Substitutions in a nanobody against an ABM domain-containing protein

A leucine in a loop of the target offers a binder both a greasy side chain to lean on and a backbone to hydrogen-bond with. The target is an ABM domain-containing protein from Leotiomycetes, and the binder is a nanobody. All structures and binding effects here are inferred by computation, not observed in experiments.

Target sequence: MSSEVHVVAIITPAPGKETRVRELLSGLADNVKKHETDVSKYQLFEQYDGQGGNVFVVEEIYKDKSTYDAHFKTEYFQKLGEIFPKEGVLAAPLDIKTIKPVGGFATR

Starting nanobody: EVQLLESGGGEVQPGGSLRLSCAASGFTSDNNYASWYRQAPGKQREWVSHIYHTGWILYAESVKGRFTISRDNAKNTLYLQMSSLRAEDTAVYYCAREVKVNDHSYDVWGQGTLVTVKP

Computed backbone of the complex, before any changes:
């Protein structure tokens, strides 16, 4: 049975803060790629057809729950958790879902 | 079955402080968030604060700097420390928490606790 943890996060920037949120999330993704080798996917997407503003989406795959929990303990993740509220860059609470594959395919 | 019980509401003068508690009982999932919302008379329910399983904490702009969310995992209790209270903070305050049961995720809400800030 798969022990992988799949996560989708939706991040809603405050009006006018899209560039800053993109910068911060891109930096997080770069740090994950560099330091968390058991994370097999950490891909940042930006919506392009939103009405009234675009959101960001992060698709994440962790080897197991231990890998997922370790992600929260990284210094760069904790730092981002201080920056987002301090700079007021979010218009809504983060929407974070842990999910599992139930059909379809990931790659051909 | 998860149940949430808020307490700590009451009447307070402007500038005063209150501490709300939300005790959870029953099964809780590994991946949940916990939050406070409020609903003033005649208004829609609005977000106040979220604390995430990641340790991140977010506040609505209207309460930032005045309210502090926290939790005690050993007691399975969520707190909201409110200070510098204003008349516009008068509302019923609800706690909410995400629960996962048999591959389904849903929010559980408490019955609410009334906070009245006298003019």
């Amino acid at each position: 049975m798969s022990s992988e943890v799949h996560v989708v996060a939706i991040i809603t920037p405050a009006p006018g803060k899209e560039t800053r949120v993109r910068e911060l999330l891109s930096g997080l993704a770069d740090n994950v790629k560099k330091h968390e080798t058991d994370v097999s996917k950490y891909q940042l997407f930006e919506q392009y057809d939103g009405q009234g503003g675009n959101v960001f989406v992060v698709e994440e795959i962790y080897k197991d729950k231990s890998t997922y929990d370790a992600h929260f303990k990284t210094e760069y993740f904790q730092k981002l958790g201080e920056i987002f509220p301090k700079e007021g860059v979010l218009a809504a609470p983060l929407d974070i879902k842990t999910i599992k594959p139930v059909g379809g395919f990931a790659t051909r | 079955e998860v149940q949430l019980l808020e307490s700590g509401g009451g009447e307070v003068q402007p500038g005063g402080s209150l501490r709300l508690s939300c005790a959870a009982s029953g099964f809780t999932s590994d991946n949940n968030y916990a939050s406070w919302y409020r609903q003033a008379p005649g208004k829609q329910r609005e977000w106040v604060s979220h604390i995430y399983h990641t340790g991140w904490i977010l506040y609505a702009e209207s309460v930032k700097g005045r309210f502090t969310i926290s939790r005690d995992n050993a007691k399975n209790t969520l707190y909201l420390q409110m200070s510098s209270l204003r008349a516009e903070d008068t509302a019923v305050y609800y706690c909410a928490r995400e629960v996962k049961v048999n591959d389904h995720s849903y929010d559980v809400w408490g019955q609410g606790t009334l906070v009245t800030v006298k003019p």

Numbering runs sequentially along each chain, without an antibody scheme. Each mutant is made from the incumbent, the best design so far, and every substitution is in the nanobody, whose binding loops are CDR1, CDR2 and CDR3.

Might the N31T, Y52M, K100L mutant be expected to bind more poorly? Binder N31 in CDR1 has no steady contact, Y52 in CDR2 touches target L94 and I96 and hydrogen-bonds to the L94 backbone, and binder K100 in CDR3 hydrogen-bonds to target T98.

Prediction: Yes, poorer binding is expected. No reliable pose emerges. Neither methionine nor leucine can supply the old hydrogen bonds, and either loss may matter.

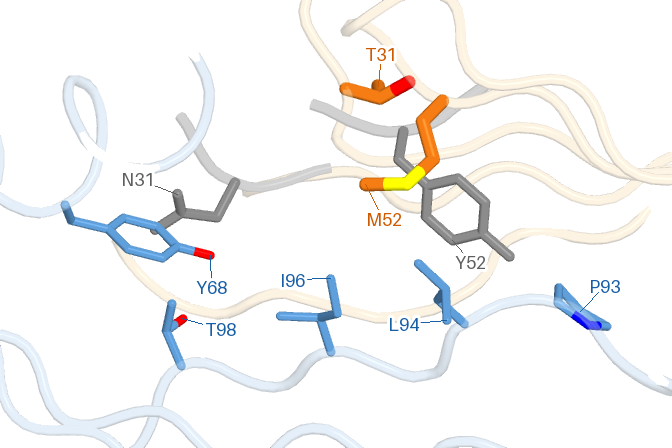
Y52M and N31T are shown with target Y68, L94 and I96, with old side chains gray, new ones orange and target residues blue. Each close-up shows one of several predicted models, with close polar atoms joined by dashes; a bond that most other predictions lack is treated as absent in the text.

How would W56I, I57T and L58W, all in CDR2, change modelled engagement? W56 lies against target F77, L80, G81, F84 and L94 and hydrogen-bonds to the F77 backbone. I57 grazes target P85, while L58 meets target P85, L90, P93 and L94.

Prediction: They weaken engagement. The mutant cannot be placed with confidence. Shrinking one hydrophobic side chain while enlarging another probably spoils the fit.

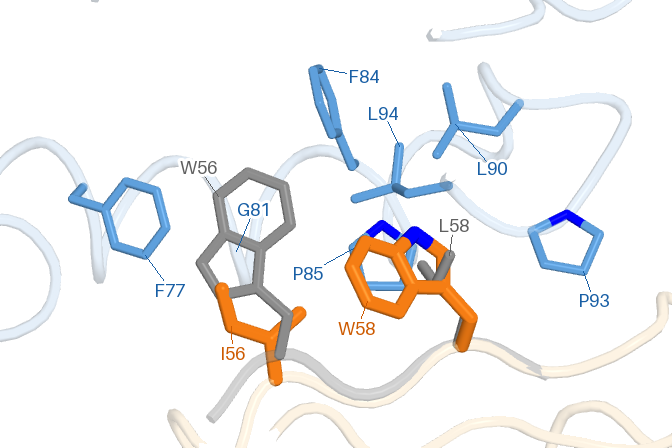
L58W and W56I are overlaid on the earlier pose beside target F77, F84 and P93.

Would the D30E, W56T mutant be predicted to bind less well than the incumbent? D30 in CDR1 has no lasting contact, whereas W56 covers the target patch around F77 and F84.

Prediction: Yes, far less well. Its pose is uncertain. Small, polar threonine is probably a poor replacement for a broad ring on this oily surface.

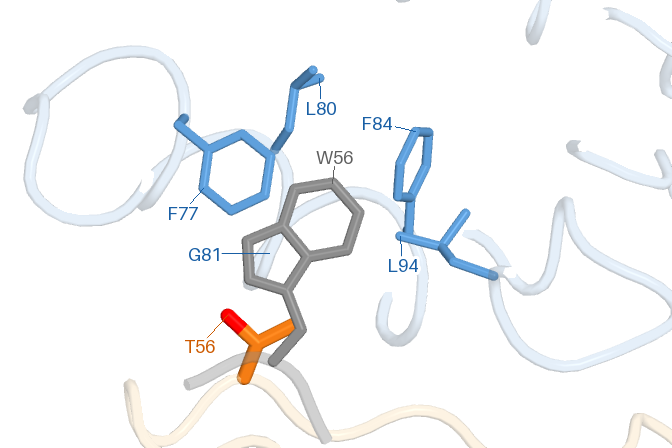
W56T is shown with target F77, L80, G81, F84 and L94.

Y52F, T54N and I57V: good idea or bad idea for predicted binding? Y52 bonds to the target's L94 backbone, T54 in CDR2 rests on target F72 and F77, and I57 brushes target P85.

Prediction: Bad idea; binding drops. No dependable pose is found. Phenylalanine lacks tyrosine's bonding hydroxyl, and asparagine brings a polar amide to aromatic neighbours, so either could be responsible.

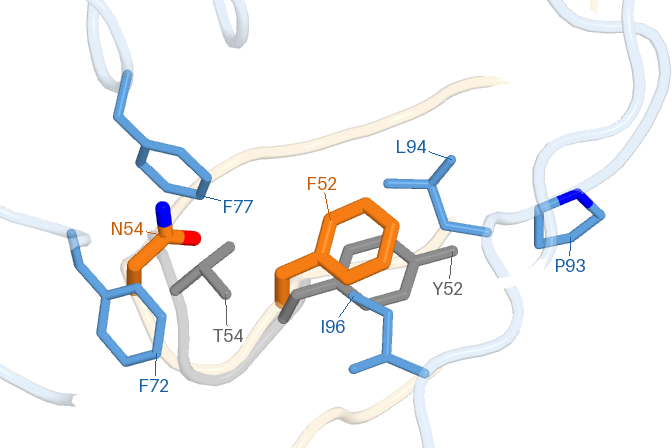
Y52F and T54N are overlaid on the earlier pose near target F72, F77 and L94.

Does the D30Y, Y52W, D103Q mutant retain less computed affinity than the incumbent? D30 has no steady partner, Y52 sits against target L94 and I96, and D103 in CDR3 forms a salt bridge with target K100.

Prediction: Yes, it retains less. Its placement is unresolved. Tryptophan may not fit the tyrosine's niche, and glutamine lacks the charge for a salt bridge.

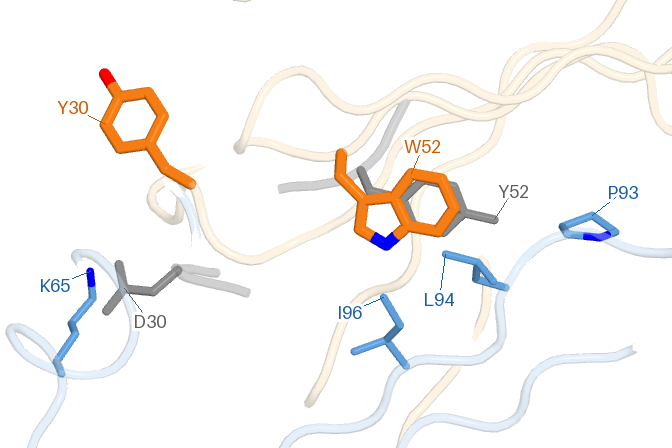
Y52W and D30Y are overlaid on the earlier pose with target K65, L94 and I96.

Might the N32V, T54F mutant be expected to bind more poorly? N32 in CDR1 makes no consistent contact, and T54 touches target F72 and F77.

Prediction: No; it should bind far better, and it becomes the incumbent. F54 keeps both partners, reaches target I96 and hydrogen-bonds through its backbone to target Q78. The ring plausibly fills hydrophobic space, though V32, still without steady contact, may also contribute.

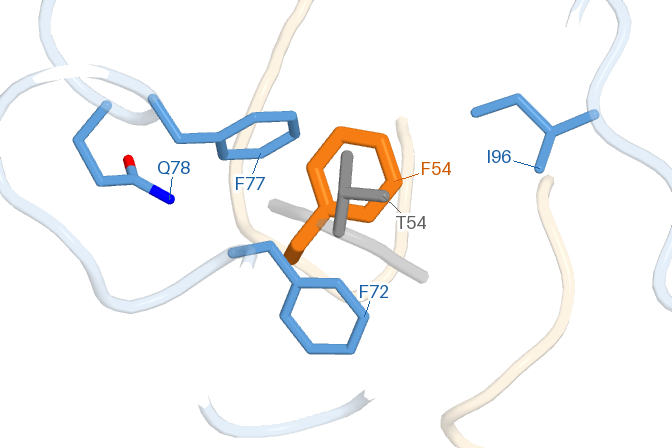
T54F is shown among target F72, F77, Q78 and I96.

How would F54T, W56F and Y106F change modelled engagement? F54 contacts target F72, F77, Q78 and I96, while W56 covers target F77, L80, G81, F84 and L94. Y106 in CDR3 has no regular partner.

Prediction: They strengthen engagement, and all three are carried forward. The restored T54 meets target D69 and F72, F56 meets target F72, F77, Q78 and G81, and F106 gains no steady contact. Binder Y52 gains packing against target F72 and I96, as does binder H53 against target Y68, while binder L58 and K64 lose contacts with target P85. F56 seems to take over much of the former F54's role as the loop resettles.

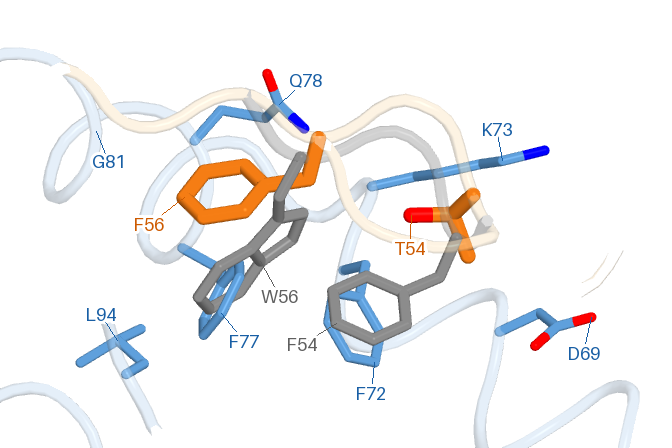
W56F and F54T appear near target D69, F72 and F77, with the old binder laid onto the new pose.

Would the T54M, F56T mutant be predicted to bind less well than the incumbent? T54 touches target D69 and F72, and F56 nestles against target F72, F77, Q78 and G81.

Prediction: Yes, far less well. No convincing pose results. Neither position now offers a ring to the target's phenylalanines, a likely cause.

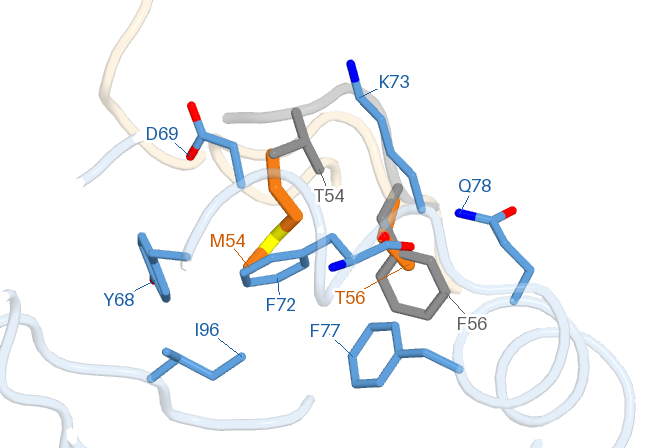
F56T and T54M are overlaid on the earlier pose beside target D69, F72 and F77.

Y52N, L58I and Y59D: good or bad for predicted binding? Y52 contacts target F72, L94 and I96, L58 touches target F84 and P93, and Y59 in CDR2 skims target P85.

Prediction: Bad; binding drops sharply. The new contacts cannot be assigned. Losing the ring at 52 is a plausible cause, but altered branching at 58 and a new charge at 59 accompany it.

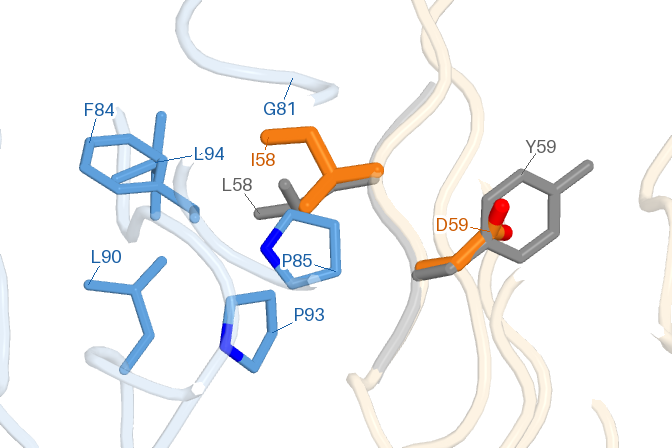
L58I and Y59D are overlaid on the earlier pose near target F84, P85 and P93.

Does the D30T, G55D, H104R mutant retain less computed affinity than the incumbent? The old residues, in CDR1, CDR2 and CDR3 respectively, have no steady target contacts.

Prediction: No, it holds more and becomes the incumbent. The new residues also lack steady contacts, although binder L58 trades target P93 for L94. The contacts do not clearly explain the gain.

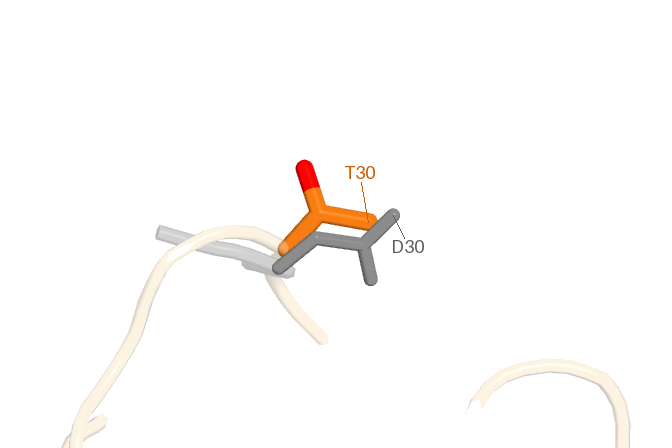
D30T is shown with no target residue close enough to draw.

Might the Y52E, H53I, L58G mutant be expected to bind more poorly? Y52 lies among target F72, L94 and I96. H53 in CDR2 touches target Y68 and F72 and hydrogen-bonds to D69, while binder L58 meets target G81, F84 and L94.

Prediction: Yes, much poorer binding is expected. There is no trustworthy pose. A charge among hydrophobic residues, lost hydrogen bonds and a missing leucine side chain could all hurt.

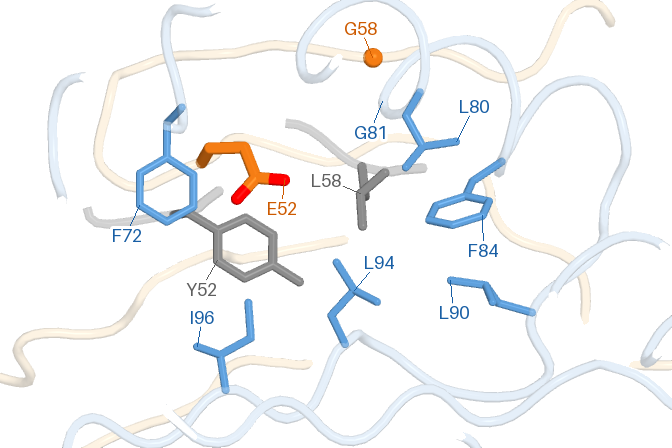
Y52E and L58G are shown with target F72, F84, L94 and I96.

How would Y52W and I57E change modelled engagement? Y52 both packs against target L94 and bonds to its backbone, while I57 only brushes target G81.

Prediction: They weaken it greatly. The binding arrangement is uncertain. Tryptophan again accompanies a loss, suggesting that aromatic character is insufficient at 52, though the glutamate may share the blame.

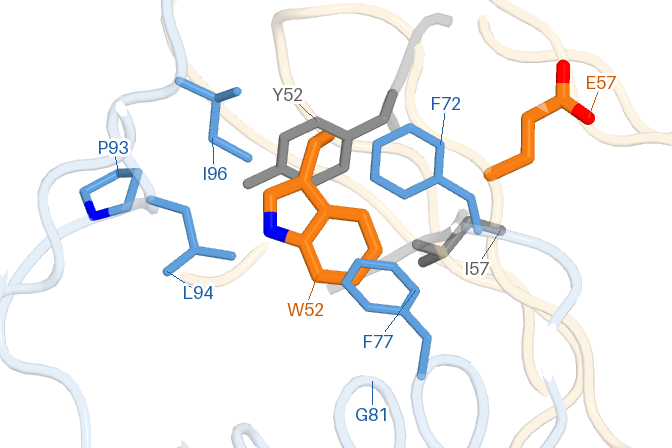
Y52W and I57E appear with target F72, G81 and L94.

Would the V99Y, V101S, F106T mutant be predicted to bind less well than the incumbent? None of these CDR3 residues consistently touches the target.

Prediction: Yes, less well. Their replacements make no steady contacts either, leaving the loss unexplained. The old side chains might help support the loop's shape.

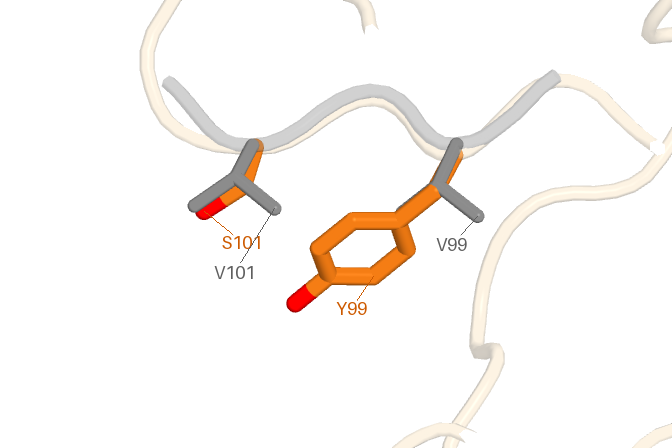
V99Y and V101S are shown with no target residue in drawing range.

H50W, F56V and L58Y: good idea or bad idea for predicted binding? H50 in CDR2 rests on target P93, F56 on the target patch around F72 and F77, and L58 on target G81, F84 and L94.

Prediction: Bad idea; binding falls steeply. The complex cannot be modelled confidently. Larger rings may crowd positions 50 and 58, while valine probably leaves a gap at 56.

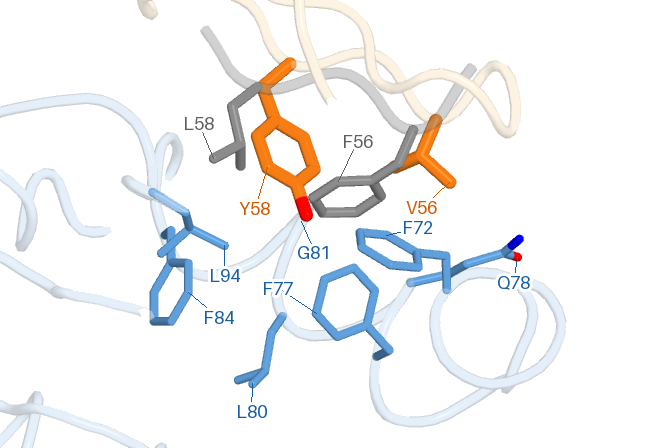
L58Y and F56V appear with target F72, F77, F84 and L94.

Does the T30S, Y33H, V99Y mutant retain less computed affinity than the incumbent? T30 and Y33 in CDR1, like V99, lack stable target contacts.

Prediction: No, it retains about the same, and the incumbent stays. The new residues also lack stable contacts, which may explain the tolerance. V99Y thus looks less likely to have caused the earlier CDR3 loss alone.

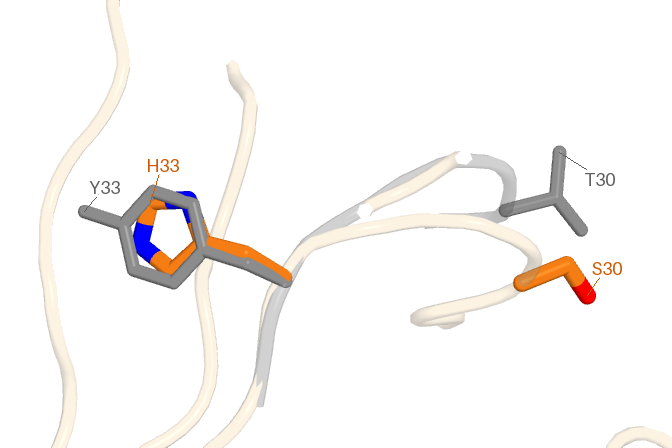
Y33H and T30S are shown with no target residue near enough to include.

Might the I57V, L58V mutant be expected to bind more poorly? I57 grazes target G81, and L58 presses against target G81, F84 and L94.

Prediction: Yes, far poorer binding is expected. V57 keeps its light touch, but V58 loses the leucine's packing and only brushes target L90. Valine is probably too short at 58, although that substitution is not tested alone.

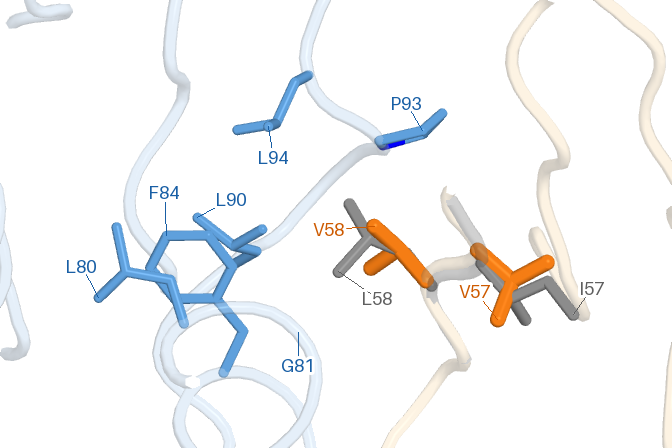
L58V and I57V are shown with target G81, F84, L90 and L94.

How would Y52T and L58R change modelled engagement? Y52 contacts target F72, L94 and I96, and L58 contacts target G81, F84 and L94.

Prediction: They weaken it severely. No credible pose emerges. Threonine probably cannot reach the target's backbone, and arginine brings charge to a nonpolar patch.

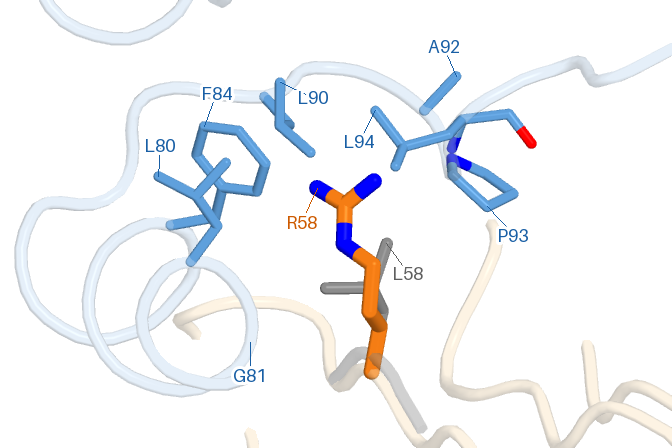
L58R is overlaid on the earlier pose beside target G81, F84 and L94.

The best design overall carries D30T, N32V, G55D, W56F, H104R and Y106F, with position 54 back at threonine. It has a confidently modelled interface and is predicted to bind far better than the start.

Final nanobody: EVQLLESGGGEVQPGGSLRLSCAASGFTSTNVYASWYRQAPGKQREWVSHIYHTDFILYAESVKGRFTISRDNAKNTLYLQMSSLRAEDTAVYYCAREVKVNDRSFDVWGQGTLVTVKP

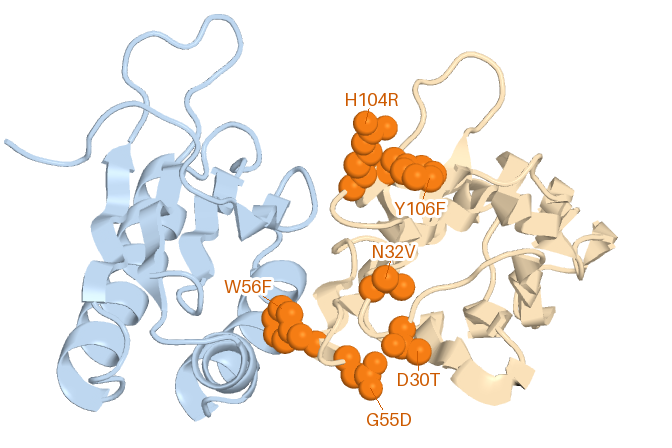
The whole final complex is shown with the target pale blue, the binder pale orange and side chains that differ from the start as orange spheres.

The predictions favor a binder whose CDR2 closely fits the target's hydrophobic surface. That means tyrosine at 52, to pack among target F72, L94 and I96 and bond to the L94 backbone; an aromatic ring at 56 against target F77, best seen as phenylalanine paired with T54; and leucine at 58, to reach target F84 and L94. Around this core, binder H53 bonds to target D69, binder W47 and H50 rest on target P93, and binder K64 and D103 form salt bridges with target E82 and K100 respectively.

The predictions disfavor small side chains at 56 and every replacement tried at 52 and 58, whether larger, smaller, similar or charged. These preferences are inferred from grouped substitutions, and positions without steady contacts deserve care too, since changing them can move predicted binding either way.